Nanobody substitutions against a DUF86 protein

A glutamate on one helix of the target, a DUF86 domain-containing protein from bacteria, sat amid the greasy side chains and other acids that made up the binding site. The starting binder, a 117-residue nanobody, approached it with its CDR1 and CDR2 loops. All structures and binding outcomes here came from computation, and none was measured.

Target sequence: MTRAVPLLLGELLEATDLIAQYTAELNFDDFAANIEKQDAVVRRLAVIGEAVKGLPEPFRAQYPEVPWRSIAGARDILVHEYFRVDLELAWEMVQTELPELARQVRRIMTAEGLASGGAL

Starting nanobody: EVQLVESGGGLVQPGGSLRLSCVGSGRPLRYIYTGWYRQAPGQEPEFLARISFLGFITYADSVKGRFTISRDLAKSTVYLQMDYLKPEDTAVYYCNARKLVGNINAWGQGTQVTVSS

In silico complex, binder last:
């Protein structure tokens, strides 16, 4: 049985919402000083990547405006040799990229006739 | 710490095409917002297109469908393919690179595009 697209999109949205919650009320200096928050963001990016990898290729091809391949590898983009997180890039992703991804996924769910947060 | 050099401008007939290039140095364009703006004499600068770290692309309505932004991270280069050019596209075209953190906001010197018969 193929994993359902609504489930995967819901997991993706949940991960973006959690990242927003973890970093609420922080500035960059706060984030840079908080290894627990950094680790949590990296872990949620891995969840986002796995959800994207689970989406069928034909589905992703319908929405080429979303950079699915880059999103699937976002965690690896942050982590370089010696498992050091690129904190500036992580913060940029949290503040700009992930909110845009969430917006696009909600738009896609509407276009597919899926209720926002429904099948989660 | 990012230096940008635009090229590819010139004189072109209406309906023609040009490809602008923006070469970055000092810091890789990977992990930086990059985009294109233009300014005609006596006009405010106009946003045209932007590509984000992960590759999300935004176009201004005025150029959507005619202009295409892309990048080659190996060459530290951002491109603007401009098709179906009109006289109103005549302007100086600027490449921009910025980061949210560190207040990096770099501009190229600009390249002139002139569309006339």
């Amino acid at each position: 049985m193929t994993r359902a697209v609504p489930l995967l999109l819901g997991e993706l949205l949940e991960a973006t919402d959690l990242i927003a919650q973890y970093t609420a009320e922080l500035n960059f200096d706060d984030f840079a000083a908080n290894i627990e928050k950094q680790d949590a963001v990296v872990r949620r990016l891995a969840v986002i990547g796995e959800a994207v990898k689970g989406l069928p290729e034909p589905f992703r091809a319908q929405y080429p405006e979303v950079p699915w391949r880059s999103i699937a590898g976002a965690r690896d983009i942050l982590v370089h040799e010696y498992f050091r997180v690129d904190l500036e890039l992580a913060w940029e992703m949290v503040q700009t990229e992930l909110p845009e991804l969430a917006r696009q996924v909600r738009r896609i769910m509407t276009a597919e006739g899926l209720a926002s947060g429904g099948a989660l | 710490e990012v230096q940008l050099v635009e090229s590819g401008g010139g004189l072109v007939q209406p309906g023609g095409s040009l490809r602008l290039s923006c070469v970055g140095s000092g810091r890789p364009l990977r992990y930086i917002y990059t985009g294109w703006y233009r300014q005609a004499p006596g006009q405010e600068p106009e946003f045209l297109a932007r590509i984000s770290f992960l590759g999300f692309i935004t176009y201004a309505d005025s150029v959507k469908g005619r202009f295409t932004i892309s990048r080659d991270l190996a060459k530290s280069t951002v491109y603007l393919q401009m098709d179906y050019l009109k006289p109103e596209d005549t302007a100086v075209y600027y490449c921009n690179a910025r980061k949210l953190v560190g207040n990096i906001n770099a501009w190229g010197q600009g390249t002139q595009v002139t569309v006339s018969s």

That glutamate was the target's E97. Numbering runs sequentially along each chain rather than following an antibody scheme. Each variant was built on and compared with the reference, the best design up to that point.

1. L54N and F56L changed CDR2, where L54 lay against target M93 and E97 and hydrogen-bonded through backbone to S70 and E97, while F56 covered target P67, E100 and L101. Predicted binding was far weaker. No reliable pose emerged. Both substitutions removed hydrophobic surface, a plausible cost, but their effects could not be separated.

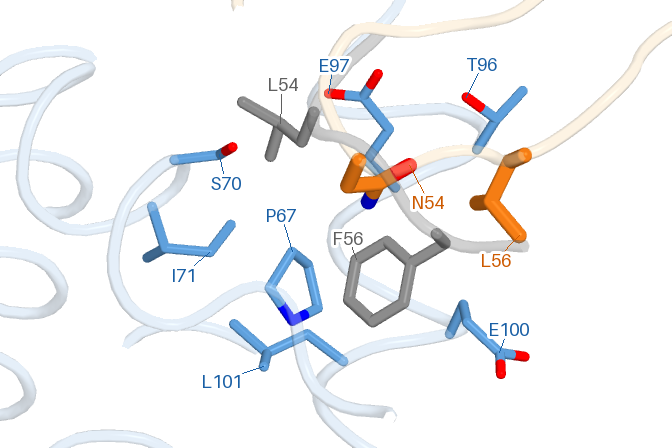
L54N and F56L near target P67, S70, E97 and L101, with old side chains gray, new ones orange and target residues blue. Throughout, dashed lines are the polar contacts of just the one model drawn; some don't hold up in repeat predictions, and the text doesn't count them.

2. Y33F removed the CDR1 hydroxyl available for hydrogen bonds to target T96 and E97, and L54V shortened the leucine beside target M93. Computed binding went down sharply. The complex could not be modelled with confidence, and either substitution could have been responsible.

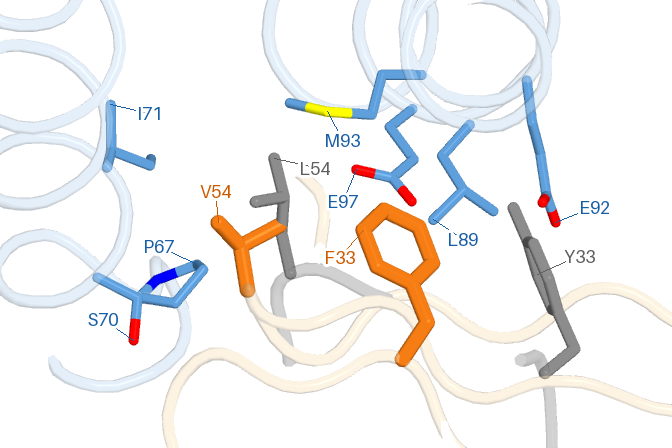
Y33F and L54V with target S70, M93 and E97.

3. L54Y, alone, put an aromatic ring in place of the leucine touching target M93 and E97. The calculation disfavored it. Tyrosine reached target I71, L98 and L101, but the backbone bond to S70 disappeared and the nanobody shifted, bringing its R30 near the like-charged target R69. The ring probably fitted only by displacing the binder.

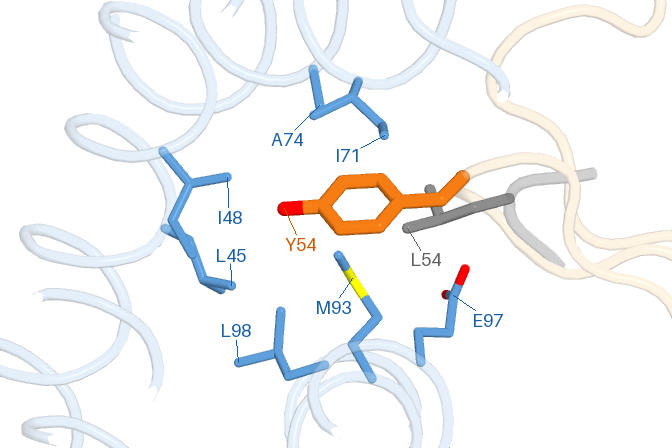
L54Y among target I71, M93, E97 and L98.

4. F53K replaced the CDR2 phenylalanine that rested against target L89, E92 and E97. This variant underperformed in silico. Its pose was uncertain, but the nearby acids apparently did not make lysine a fair trade for a hydrophobic ring.

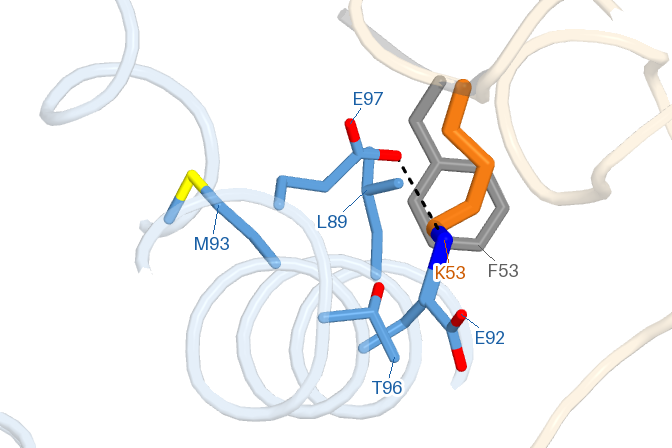
F53K beside target L89, E92 and E97.

5. F53Y added a hydroxyl to the same ring, next to target L89, E92 and E97. The nanobody was predicted to bind more weakly. Again there was no dependable pose; a polar tip may be hard to accommodate here.

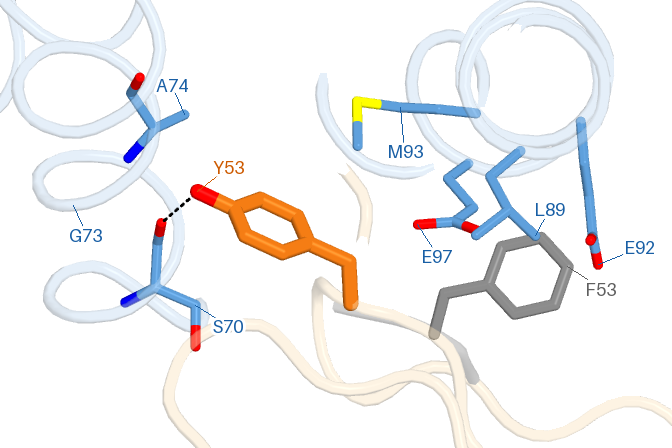
F53Y with target A74, L89, M93 and E97.

6. L54F enlarged the leucine by target M93, and L100I altered a CDR3 residue that touched target E92 and bonded to it through backbone. Computed binding fell. With no trustworthy pose, neither substitution could be singled out, although the result echoed that of tyrosine at 54.

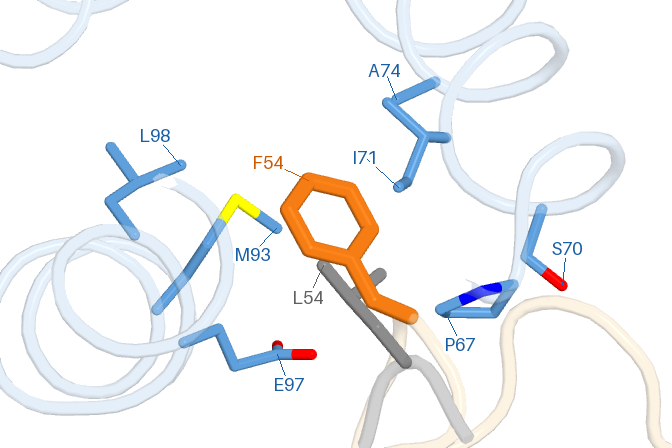
L54F near target S70, I71, M93 and E97.

7. F53W offered a larger ring where phenylalanine met target L89, E92 and E97. Predicted binding was weaker. Tryptophan settled against target A74 and M93 instead, the pose moved, and the binder's Y33 lost its hydrogen bonds to target T96 and E97. Taken with lysine and tyrosine, this suggested a preference for a nonpolar ring of phenylalanine's size.

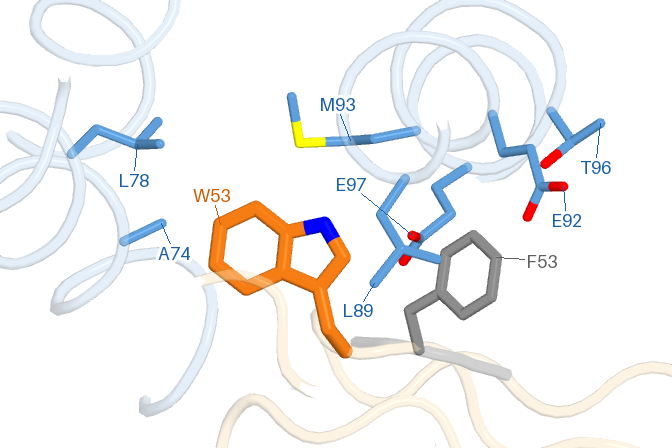
F53W among target A74, L89, M93 and E97.

8. R27T and P28A changed CDR1 residues that had no steady contact with the target. The calculation favored the pair, which became the new reference. Neither new residue engaged the target, but the binder's F53 traded target E92 for I77 and gained a backbone bond to E97, while its Y31 left I77 and its Y33 stopped bonding to E97. Replacing proline may have relaxed the loop, though neither substitution was tested alone.

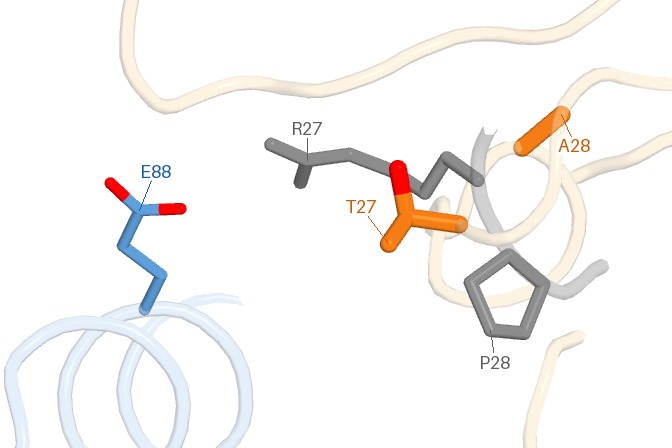
R27T and P28A, with target E88.

9. L54M introduced a longer, flexible chain where leucine now touched target S70, M93 and E97. The variant underperformed badly in silico. Like tyrosine, methionine reached target I71 and L98, gave up the S70 bond and shifted the pose. The salt bridge from binder K99 to target E88 also broke. Leucine's particular shape seemed to matter more than hydrophobicity alone.

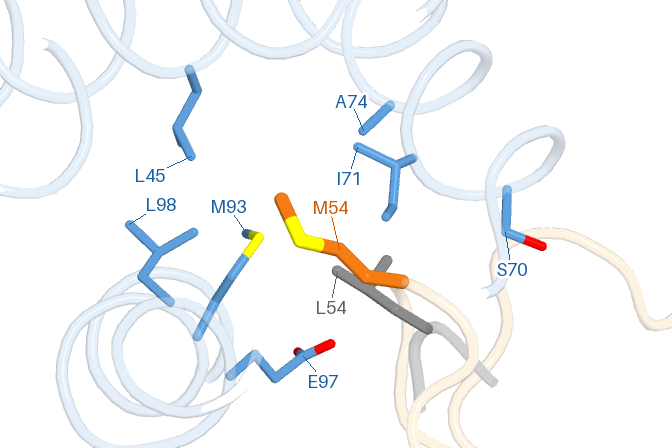
L54M among target S70, I71, M93 and L98.

10. T58K placed a positive charge at a CDR2 position with no regular target contact. It was strongly disfavored by the calculation. Lysine found no partner, yet the pose moved, separating binder L54, F56 and K99 from target S70, I71 and E88, respectively. The contacts did not reveal why.

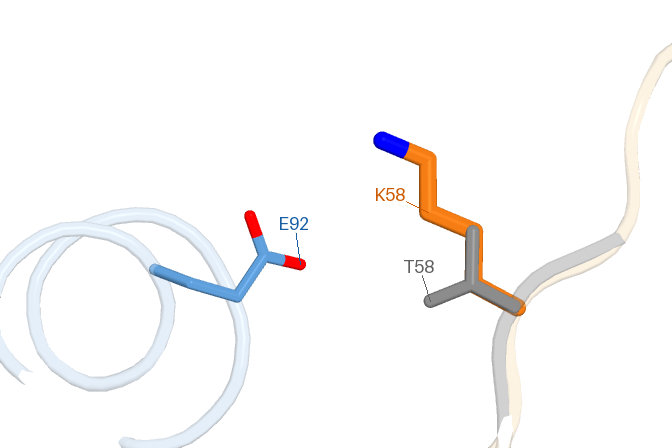
T58K and target E92, with the old binder laid onto the new pose.

11. G55L added bulk to a CDR2 glycine that only grazed target P67, and V101I enlarged a CDR3 valine that met target F28 and E88 and bonded through backbone to E92. Computed binding dropped steeply. No convincing pose was found. The CDR2 turn may need glycine's flexibility, but crowding at 101 was also possible.

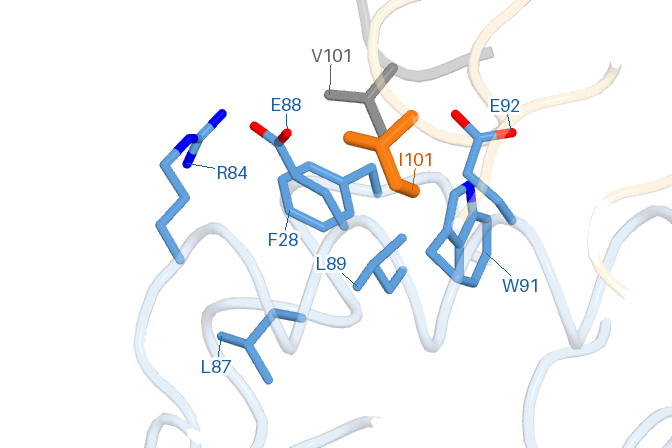
V101I near target F28, E88 and E92, with the variant laid onto the earlier design's pose.

12. R98E reversed the charge of a CDR3 residue that made no lasting target contact. The variant was predicted to bind more tightly and became the reference, retaining R27T and P28A. The glutamate stayed off the target, but binder R30 gained a salt bridge to target D86, and F53 reached target M93. Extra negative charge is an unlikely attraction for an acidic site, so the benefit was probably indirect, perhaps through loop positioning.

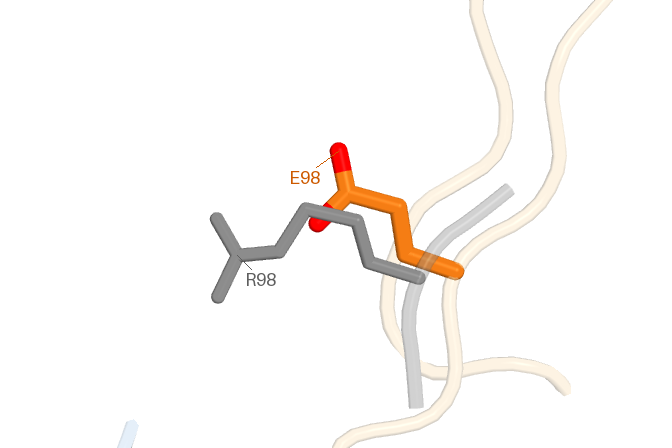
R98E, with no target residue close enough to be drawn.

13. R30N and I32R changed CDR1, where R30 paired with target D86 and I32 lay along target E92, T96 and E97. Computed binding was essentially unchanged, so the reference stayed. Asparagine only brushed target D86 and L89, while the new arginine touched E92 and hydrogen-bonded to T96. That gain may have offset the lost salt bridge, or both may have mattered little.

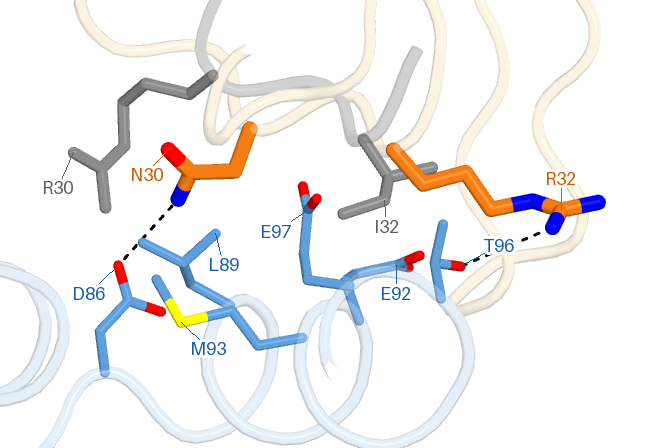
R30N and I32R with target D86, E92, T96 and E97.

14. Y31R replaced a CDR1 tyrosine that by now had no steady hold on the target. Predicted binding was much weaker. The arginine formed a salt bridge with target D86, but binder R30 lost its own, so the pairing merely changed hands. That did not explain so large a drop; the tyrosine may have supported the loop.

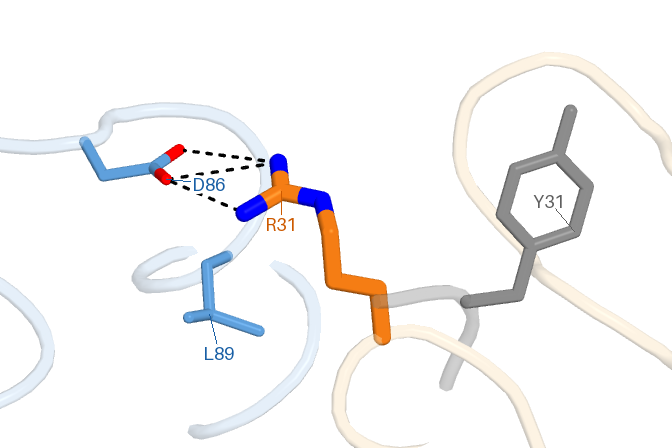
Y31R beside target D86 and L89.

15. T58K was tried again, now alongside R98E, at a threonine still clear of the target. Computed binding went down. Lysine again had no steady contact, while binder R30 left target D86 for L89 and binder Y33 came away from target T96. The repeated loss suggested an indirect role for threonine, whose branched side chain suits a beta strand.

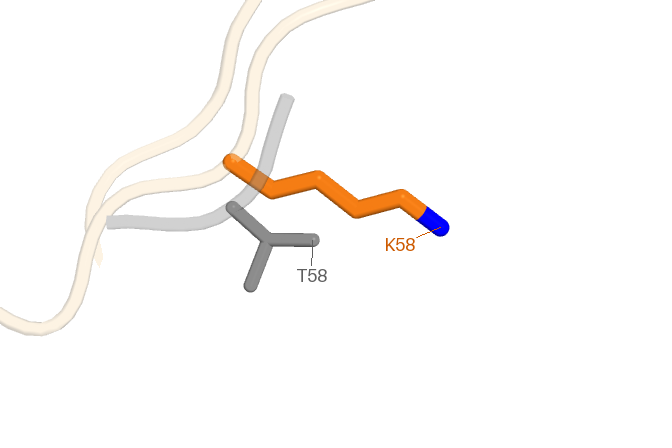
T58K, with no target residue near enough to show.

16. S52K replaced the small CDR2 serine that hydrogen-bonded to target E97. The variant was predicted to bind far more weakly. Lysine leaned against E97 without forming a salt bridge. Binder G55 and F56 gained backbone bonds to E97, but R30 lost target D86 and L54 lost its packing with target S70. Lysine was probably too long for this spot.

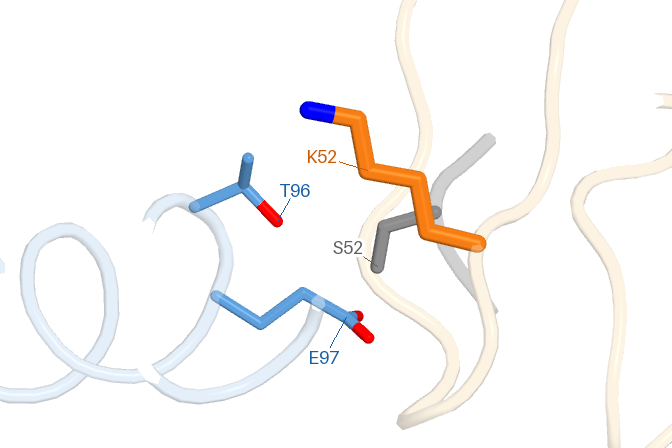
S52K next to target T96 and E97.

17. K99H and L100Y altered CDR3, where K99 formed a salt bridge with target E88 and L100 held target E92 through packing and a backbone bond. The calculation disfavored the pair by a wide margin. Tyrosine kept both E92 interactions, while histidine, shorter and mostly neutral, touched E92 and lost E88. The missing salt bridge was the likelier cause, though it was not isolated.

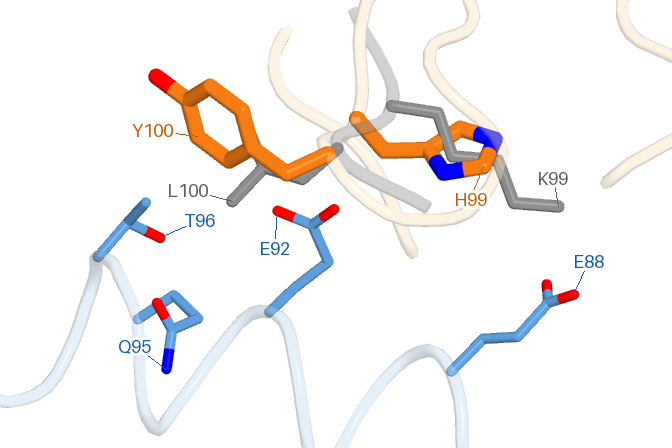
K99H and L100Y with target E88, E92, Q95 and T96.

18. L100E and V101L changed the CDR3 residues that bonded through backbone to target E92, with V101 also nestled against target F28 and E88. This variant underperformed in silico. Both backbone bonds vanished, the new glutamate sat near the like-charged E92, and leucine kept no steady contact. Repulsion, poor fit or both could have loosened the loop.

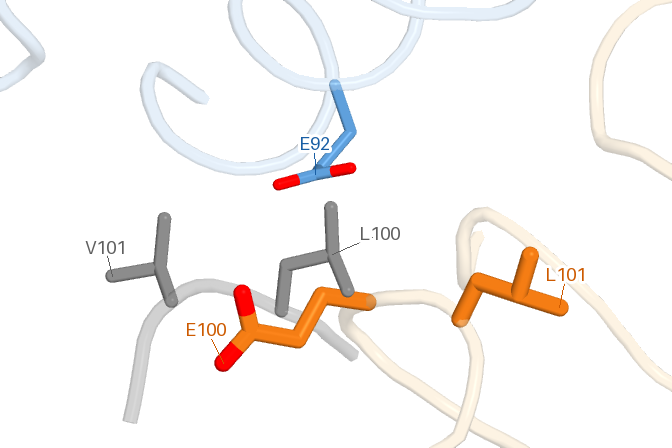
L100E and V101L near target E92, with the old binder laid onto the new pose.

The best design overall was variant 12, carrying R27T, P28A and R98E. Its predicted binding was far stronger than the starting nanobody's, with a moderately confident interface, although none of these substitutions made steady target contact.

Final nanobody: EVQLVESGGGLVQPGGSLRLSCVGSGTALRYIYTGWYRQAPGQEPEFLARISFLGFITYADSVKGRFTISRDLAKSTVYLQMDYLKPEDTAVYYCNAEKLVGNINAWGQGTQVTVSS

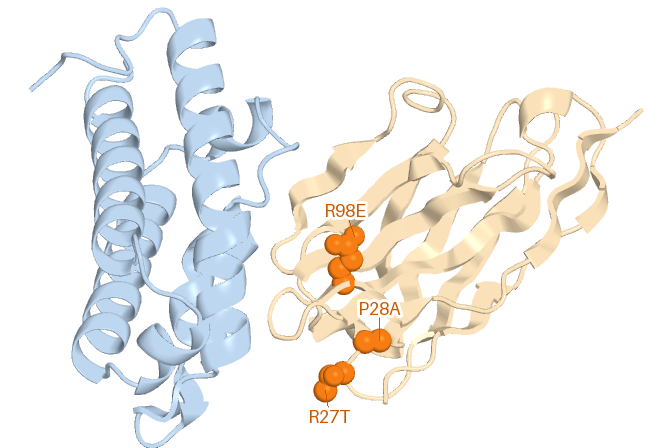
The final complex, with the target pale blue, the binder pale orange and side chains differing from the start as orange spheres.

For this target, the predictions favored a closely fitted CDR2: a small hydrogen-bonding serine at 52 for target E97, phenylalanine at 53 against target I77, L89 and M93, and leucine at 54 against target S70, A74 and M93. Backbone bonds tied this loop to S70 and E97, and binder F56 covered target V66, P67, I71 and L101.

In CDR3, the favored design kept lysine at 99 for target E88 and hydrophobic L100 and V101, both bonded through backbone to target E92, although these positions were only changed in pairs. In CDR1, I32 and Y33 lay against target T96, and R30 paired with target D86, a bridge that could be given up without predicted loss when I32R came with it.

The predictions argued against enlarging or polarizing 53, replacing leucine at 54, and adding positive charge merely because the site is acidic, as at 31, 52, 53 and 58. They favored preserving the central contacts and tuning the loop residues behind them.